Scientist: The target is holo-[acyl-carrier-protein] synthase from Pseudomonadota, with this sequence: MIIGIGTDICEINRIQPGAGFANKILSEAELEILQSKKNKQAYLAKRFAVKEAVSKAFGCGIGAKIAFKDITVLNDEFGAPFITISDNAKAKLPEFSNIHVSISDEKNYAIAYVVVERI

The starting minibinder is: GLSYRERLEAFANGYLEIAREYGGEELAERLRERFNNLIEMMFGDEDEEEYSEEELEDILLFAMYIAEKRFYDFMAKNGYDLV

Computed backbone of the complex, before any changes:
Amino acid sequence: MIIGIGTDICEINRIQPGAGFANKILSEAELEILQSKKNKQAYLAKRFAVKEAVSKAFGCGIGAKIAFKDITVLNDEFGAPFITISDNAKAKLPEFSNIHVSISDEKNYAIAYVVVERI
Amino acid sequence: GLSYRERLEAFANGYLEIAREYGGEELAERLRERFNNLIEMMFGDEDEEEYSEEELEDILLFAMYIAEKRFYDFMAKNGYDLV
């Protein structure tokens, strides 16, 4: 059963590529990956868009139930994005089985689609 | 001068006035609650001591963008077409 969907669109040039932004939104695992990225701005923009979309899919927005750092966006061996949620946030969120994500981007924009399901 | 927190508050006040014009004090109060949560997330009590001036400027610019996005999302969700 789909319990929520969320989408977000982000203008990449509006994302500040400095450490302040990164430290506010990226989990530790993502911060380690950022170190090796050539296009840090695009990486940050895509993670931001995904995290906004996740919070919309749960219907709560980023805040008391789920923070930016509670959401980690990684890539599998085929390059497909996947999401993990911290144990702290899982305790505050509705029960769910899977979170699905798709990311698309152009030169100036990144978009994320998120579907949350409970089996 | 104004602190980074106060600068974000001043920026957000512009959007509160627009919300007030469209939906009165009730709508503006609901938006203010969202902005208060954002402000606390971006400029908590210890953040200014933890971050450099350059990092705080980055955080401020990012927070302003989030406030803008949250404003348009909020207004659309409440049935107002602004653009």

Colleague: All the structures and outcomes here are computed predictions, untested by experiment.

Scientist: Binder K77, in helix 4, has no steady contact with the target. Quick check on K77E: predicted gain, loss, or wash?

Colleague: A wash, so the starting design remains the baseline. The glutamate finds no partner either, which probably explains why reversing the charge matters so little.

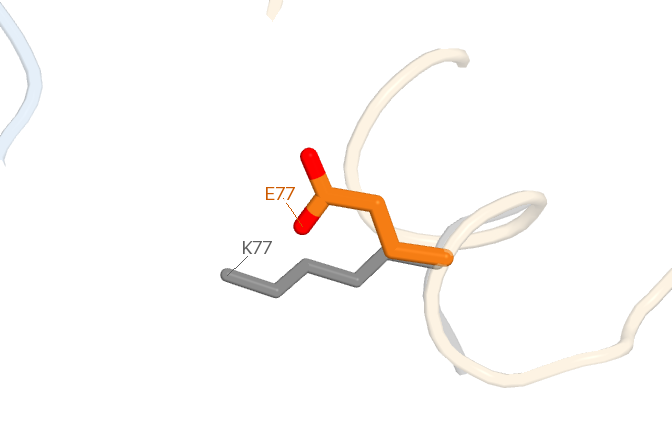
Close-up of binder K77E, with the old side chain gray and the new one orange; target residues, blue in these views, are too distant to appear here. In every panel, a dashed line is a polar contact in that particular model; the description keeps to bonds found in a majority of the models.

Scientist: Binder R70, in helix 4, forms a salt bridge with target E52. Does R70W enhance predicted binding?

Colleague: Yes, and it becomes the baseline. Tryptophan hydrogen-bonds to E52 and rests against target I62, while binder R34 gains a hydrogen bond to the I62 backbone. The indole likely suits this spot because it offers both a donor and a broad nonpolar face.

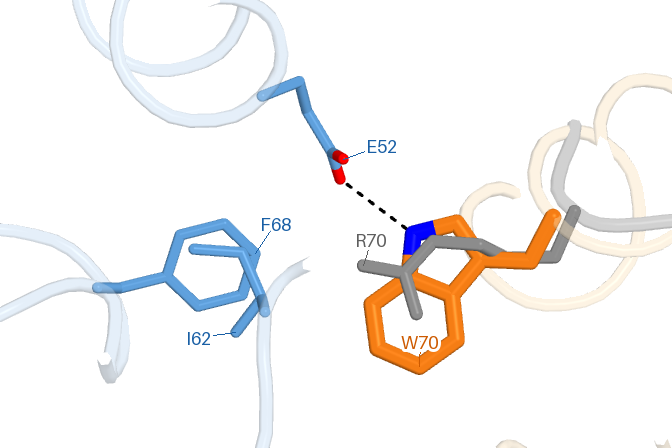
Close-up of binder R70W with target E52, I62 and F68.

Scientist: Next come M42E in helix 2 and Y65F, D73Q and K77E in helix 4. M42 touches target K24. Y65 lies against target R14 and I15 and hydrogen-bonds to the E11 backbone. D73 pairs with target K56 near D8, and K77 grazes target G59. Is modelled binding tighter or looser?

Colleague: Looser. F65 reaches target F48 but lacks the hydroxyl for E11, and Q73 trades the salt bridge for hydrogen bonds to D8 and K56. E42 still touches K24, while E77 has no partner. The weakened polar contacts may be responsible, but no mutation is isolated.

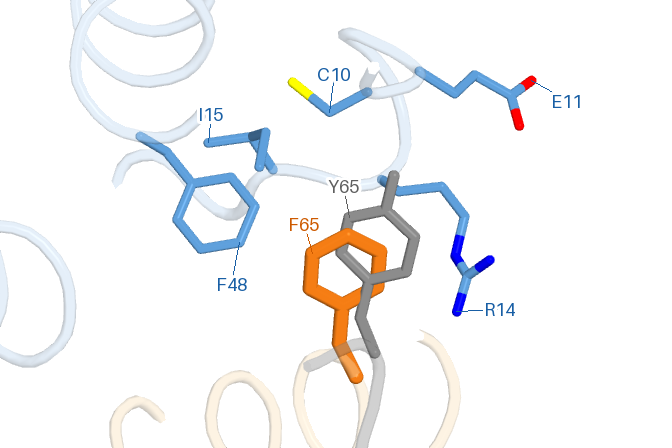
Close-up of binder Y65F with target C10, E11, R14, I15 and F48.

Scientist: Binder Y51, in a loop, leans on target K24. Does Y51L improve predicted binding?

Colleague: No, it stays about the same, and we keep tyrosine. Leucine loses touch with the target, but small contacts appear elsewhere, including binder M42 with target F68. The tyrosine contact seems dispensable.

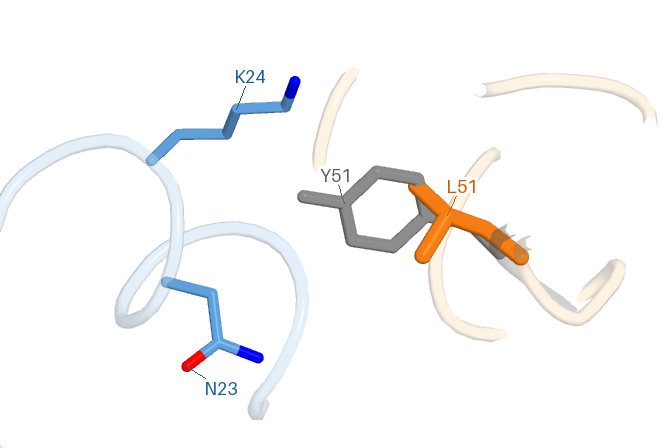
Close-up of binder Y51L with target N23 and K24.

Scientist: Binder N37, in helix 2, skims target G63 and A64. F62, in helix 4, sits among target I15, F21, I25 and F48. Summarise the expected consequence of N37F with F62Q.

Colleague: Enhanced binding, and both join the baseline. F37 lies over G63 and A64, whose minimal side chains plausibly leave room for a flat ring. Q62 gives up I25 and F48 but keeps I15 and F21 and hydrogen-bonds to the target's R14 backbone. Either mutation could be driving the gain.

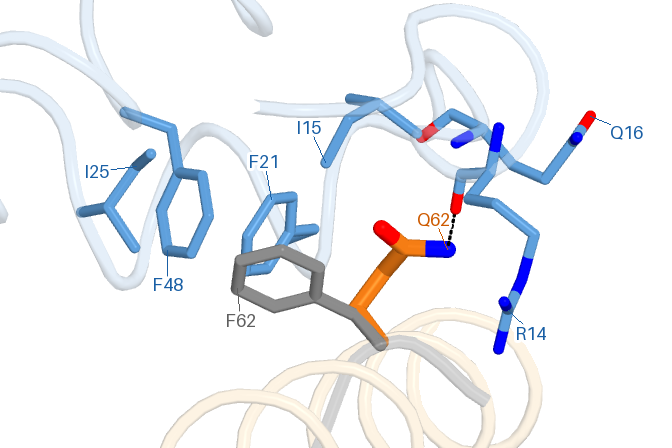
Close-up of binder F62Q with target R14, I15, Q16, F21, I25 and F48.

Scientist: Now I59L, L61E, Y65W and K69R, all in helix 4. I59 touches target G20 and K24, L61 has no steady partner, and Y65 still meets target E11, R14 and I15. K69 pairs with target D8, hydrogen-bonds to the I9 backbone and touches F48. Claim: predicted binding equals the baseline's. True or false?

Colleague: False; it is better, and all four carry forward. L59 adds target F21, and W65 loses the E11 bond but extends to target C10 and F48. R69 preserves the lysine's contacts, and E61 only brushes target Q16. Wider nonpolar coverage is a plausible reason, though the credit belongs to the set.

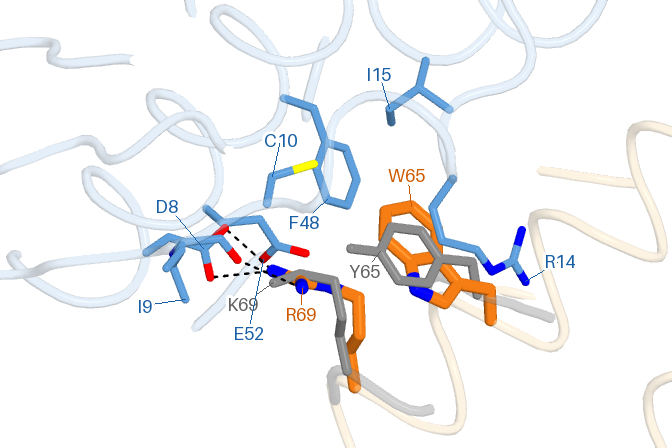
Close-up of binder Y65W and K69R with target D8, I9, C10, R14, I15, F48 and E52.

Scientist: Also in helix 4, take D58P, E61M, Q62E and R69E. D58 and E61 graze target Q16, Q62 hydrogen-bonds to the target's R14 and Q16 backbones, and R69 pairs with target D8. Predicted gain, loss, or wash?

Colleague: A loss. E69 puts negative charge beside target D8 and E52, and E62, lacking glutamine's amide donor, loses the R14 bond. P58 touches Q16 and M61 touches nothing steadily. Repulsion is a likely contributor, and proline may also strain the helix.

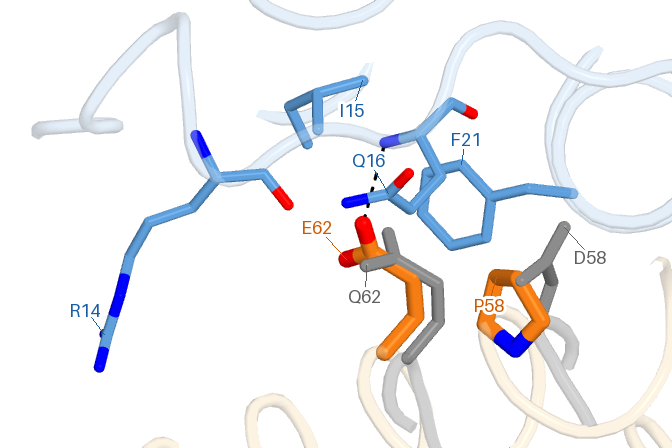
Close-up of binder Q62E and D58P with target R14, I15, Q16 and F21.

Scientist: Binder M42 rests against target F21 and K24, with a backbone hydrogen bond to K24, and R69 meets target D8, I9 and F48. Does M42R with R69E enhance predicted binding?

Colleague: No, it reduces it sharply. The prediction settles on no reliable arrangement, so there are no new contacts to read. I suspect like charges at both sites, with R42 facing K24 and E69 facing D8.

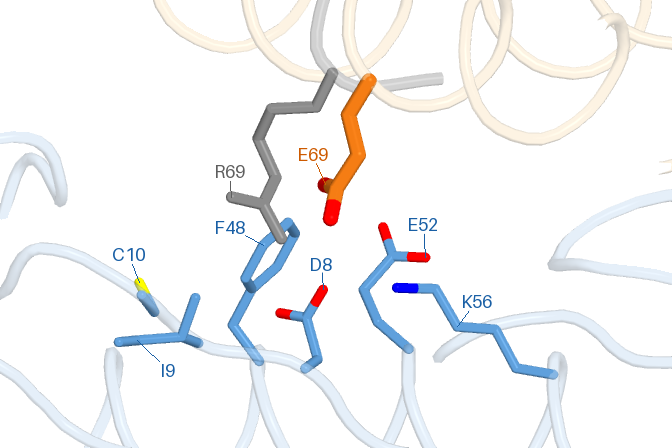
Close-up of binder R69E with target D8, I9, C10, F48, E52 and K56.

Scientist: Binder A10, in helix 1, makes no lasting target contact. Is A10L expected to bind more tightly or more loosely?

Colleague: Neither, so the baseline stands. Leucine also stays clear of the target, and its extra bulk apparently changes little.

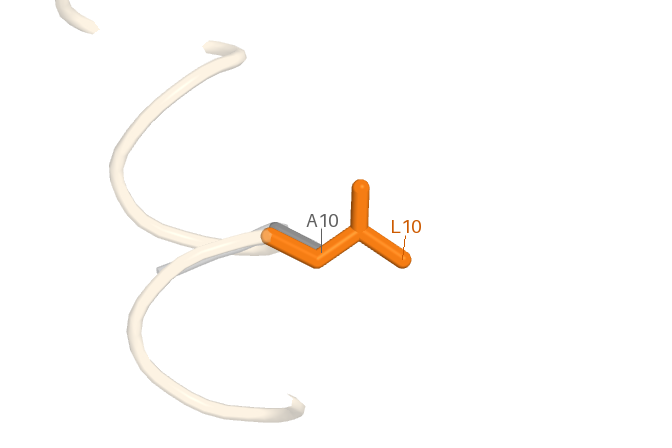
Close-up of binder A10L, with no target residue near enough to draw.

Scientist: Consider F37M, E61P, Q62R and R69K. F37 covers target G63, A64 and A67, and E61 brushes target Q16. Q62 bonds to the target's R14 and Q16 backbones, and R69 pairs with target D8. Does predicted binding go up?

Colleague: No, it is far worse. M37 retains only G63, and R62 loses both backbone bonds. K69 keeps the salt bridge but sits near target K56. P61 contacts nothing and may distort helix 4. Since lysine served at 69 in earlier baselines, I suspect the other mutations more.

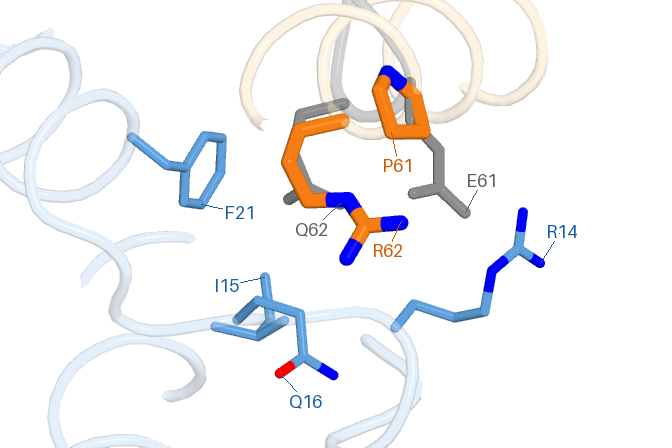
Close-up of binder Q62R and E61P with target R14, I15, Q16 and F21.

Scientist: Next are F37Y, E61G, Q62E and W65Q. F37, E61 and Q62 start from those same contacts, and W65 spans target C10, R14, I15 and F48. What is the predicted consequence?

Colleague: Reduced binding. Q65 hydrogen-bonds to R14 but abandons the rest of the tryptophan's patch. Y37 loses target A67, E62 loses the R14 backbone bond, and G61 makes no contact. The new polar bond probably cannot offset so much lost surface.

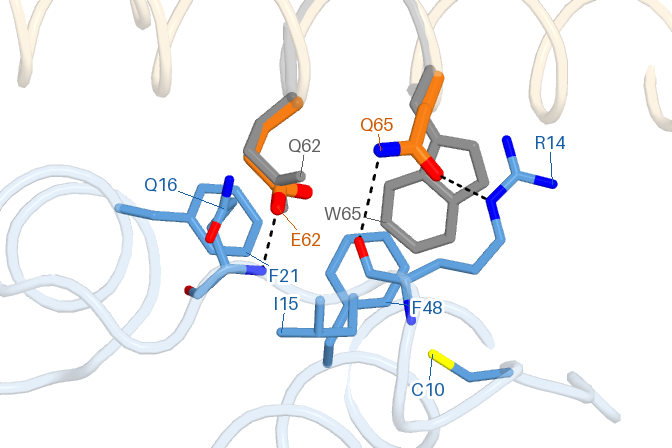
Close-up of binder Q62E and W65Q with target C10, R14, I15, Q16, F21 and F48.

Scientist: Take Y51N, E61Y, Q62H and D73R. Y51 touches target G20 and K24, E61 and Q62 lie by target Q16, with Q62 also bonded to R14, and D73 pairs with target K56. Claim: modelled binding is unchanged. True or false?

Colleague: False; it is worse. H62 loses the R14 backbone bond, though Y61 makes one instead. R73 pairs with target E52 but crowds the positive K56, and N51 loses contact. Binder F37 and L59 also shed some packing. With gains and losses so mixed, the contacts give no clear cause.

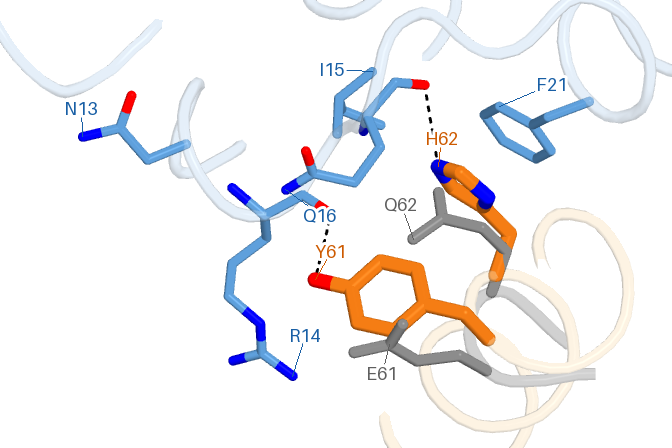
Close-up of binder Q62H and E61Y with target N13, R14, I15, Q16 and F21.

Scientist: Now F37L, with E55Y, L59Q and D73N in helix 4. F37 covers target G63, A64 and A67, and E55 skims target A19 and G20. L59 meets target G20, F21 and K24, and D73 pairs with target K56. Predicted gain, loss, or wash?

Colleague: A loss. Y55 settles against G20, but L37 misses A67 and N73 forfeits the salt bridge. Q59 swaps its packing for a hydrogen bond to K24, while binder M41 and D47 lose their bonds to that lysine. Disturbing the contacts around K24 may be part of the cost.

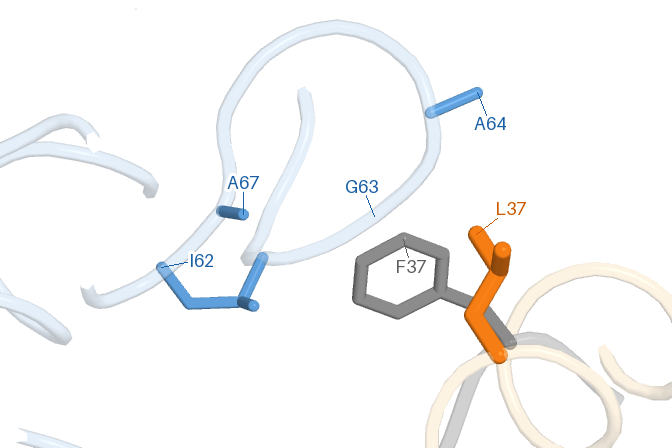
Close-up of binder F37L with target I62, G63, A64 and A67.

Scientist: What about F37M, M41F and M42E in helix 2, plus I66V in helix 4? F37 reaches target A67, M41 touches target F68, M42 touches target F21 and K24, and I66 meets target F21 and F48. Is predicted binding enhanced?

Colleague: No, it falls a long way. F41 keeps F68 but loses methionine's backbone bond to K24, and M37 misses A67. E42 and V66 both lose F21, as does binder L59. Uncovering that aromatic ring is probably costly, although these mutations cannot be separated.

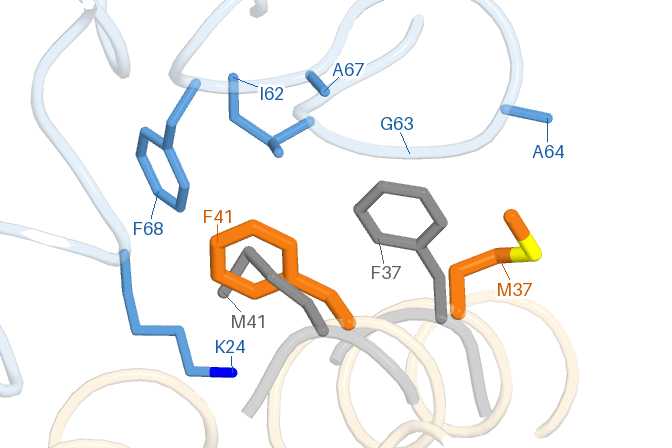
Close-up of binder F37M and M41F with target K24, I62, G63, A64, A67 and F68.

Scientist: In this baseline, binder K77 hydrogen-bonds to the backbone of target G59. Is K77A predicted to bind more tightly or more loosely?

Colleague: About as well, and lysine stays. Alanine makes no contact, so that bond seems worth little, perhaps because water can readily replace it.

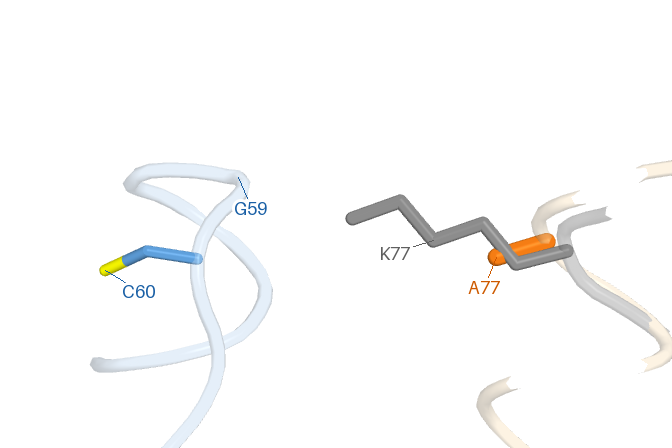
Close-up of binder K77A with target G59 and C60.

Scientist: Next, F37L, M42W, W70V and D73E. F37 reaches target A67, and M42 touches target F21 and K24. W70 bonds to target E52 and lies against I62 and F68, while D73 pairs with target K56. Does modelled binding improve?

Colleague: No, it is much worse. W42 adds target I25 and F68, but V70 loses all the tryptophan's contacts and L37 misses A67. E73 keeps K56 while sitting near the acidic D8 and E52. Given what R70W achieved alone, removing that indole is a strong suspect.

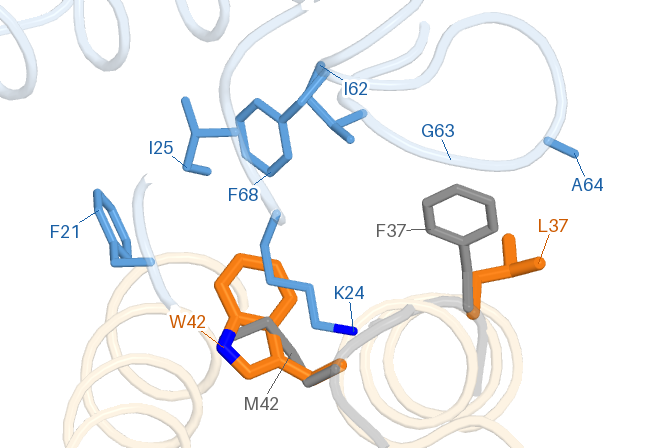
Close-up of binder M42W and F37L with target F21, K24, I25, I62, G63, A64 and F68.

Scientist: Binder R34, in helix 2, touches target G61 and bonds to the I62 backbone. Y51 meets target G20 and K24, E61 grazes target Q16, and I66 meets target F21 and F48. Summarise the prediction for R34E, Y51F, E61Q and I66Y.

Colleague: Greatly reduced binding. E34 and Q61 lose contact, and F51 shifts to target G20 and N23. Y66 leaves F21 and hydrogen-bonds to target E52, while binder W70 loses its own bond there. The bulky tyrosine may be competing with W70, and losing R34 could add to the damage.

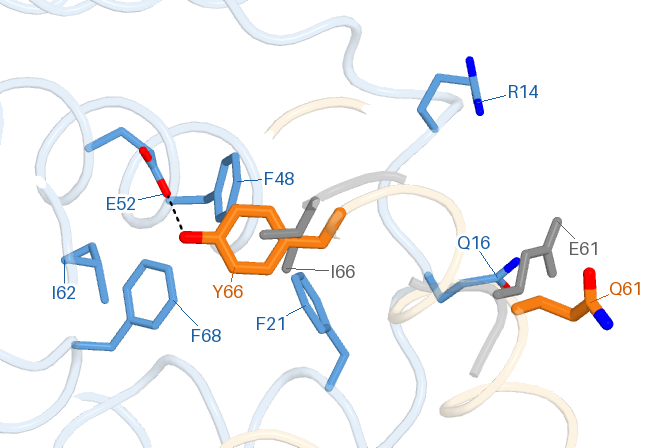
Close-up of binder I66Y and E61Q with target R14, Q16, F21, F48, E52, I62 and F68.

Scientist: Binder D47, in helix 3, forms a salt bridge with target K24, and K77 bonds to the target's G59 backbone. Claim: D47Y with K77M leaves predicted binding about equal. True or false?

Colleague: True, and the baseline is retained. Y47 has no steady partner, and M77 simply rests against G59. Neither polar contact appears essential, possibly because both are exposed to solvent.

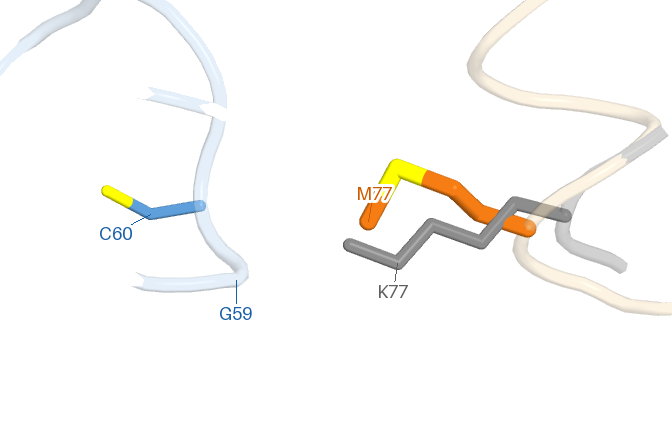
Close-up of binder K77M with target G59 and C60.

Scientist: Binder M41 touches target F68 and bonds through its backbone to target K24. W65 spans target C10, R14, I15 and F48. M41E with W65Y: predicted gain, loss, or wash?

Colleague: A loss. E41 keeps the backbone bond but leaves F68, and Y65 touches only R14. Both reduce nonpolar coverage, so either could be responsible.

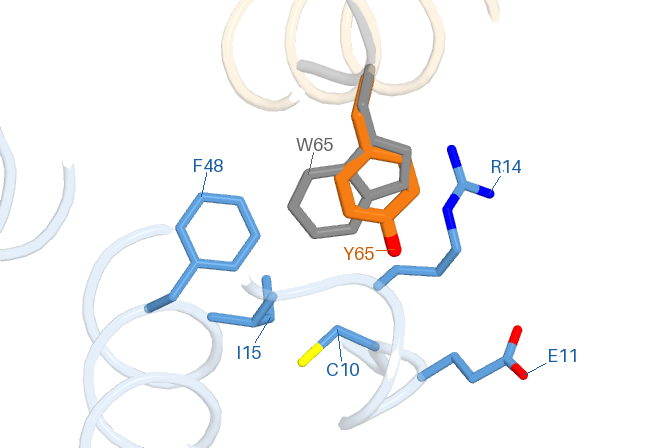
Close-up of binder W65Y with target C10, E11, R14, I15 and F48.

Scientist: Which design is best overall?

Colleague: The baseline carrying N37F, I59L, L61E, F62Q, Y65W, K69R and R70W. It is predicted to bind far better than the start, with a confidently modelled interface. Its sequence is: GLSYRERLEAFANGYLEIAREYGGEELAERLRERFNFLIEMMFGDEDEEEYSEEELEDLLEQAMWIAERWFYDFMAKNGYDLV

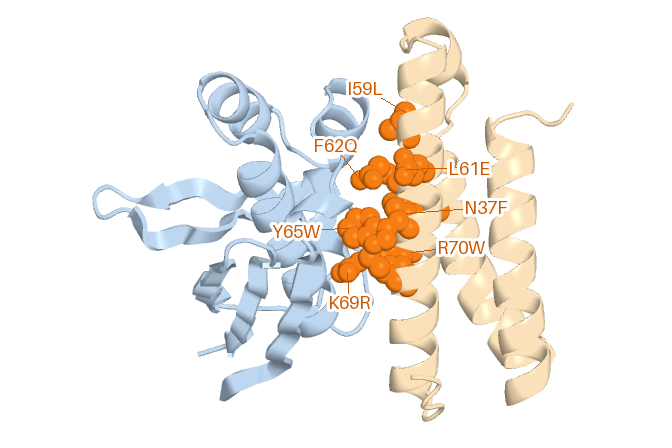
The whole final complex, with the target pale blue, the binder pale orange and side chains that differ from the start as orange spheres.

Scientist: So what does this target want from a binder?

Colleague: The predictions favor broad nonpolar coverage with well-placed polar groups, delivered by helices 2 and 4. The clearest case is tryptophan at binder 70, bonding to target E52 while covering I62 and F68.

The other preferences rest on grouped mutations and are less certain. They favor phenylalanine at binder 37 over target G63, A64 and A67, and tryptophan at 65 across target C10, R14, I15 and F48. Methionines at binder 41 and 42 and aliphatic residues at 59 and 66 cover target F21, K24, F48 and F68. Glutamine at binder 62 and arginine at 34 engage the target's backbone, a positive side chain at 69 meets target D8, and aspartate at 73 meets target K56. Binder positions 10, 47, 51 and 77 look tolerant.

The predictions disfavor an acid at binder 69, charges at 41 or 42, shrinking the aromatics at 37, 65 or 70, a bulky ring at 66, and prolines within helix 4.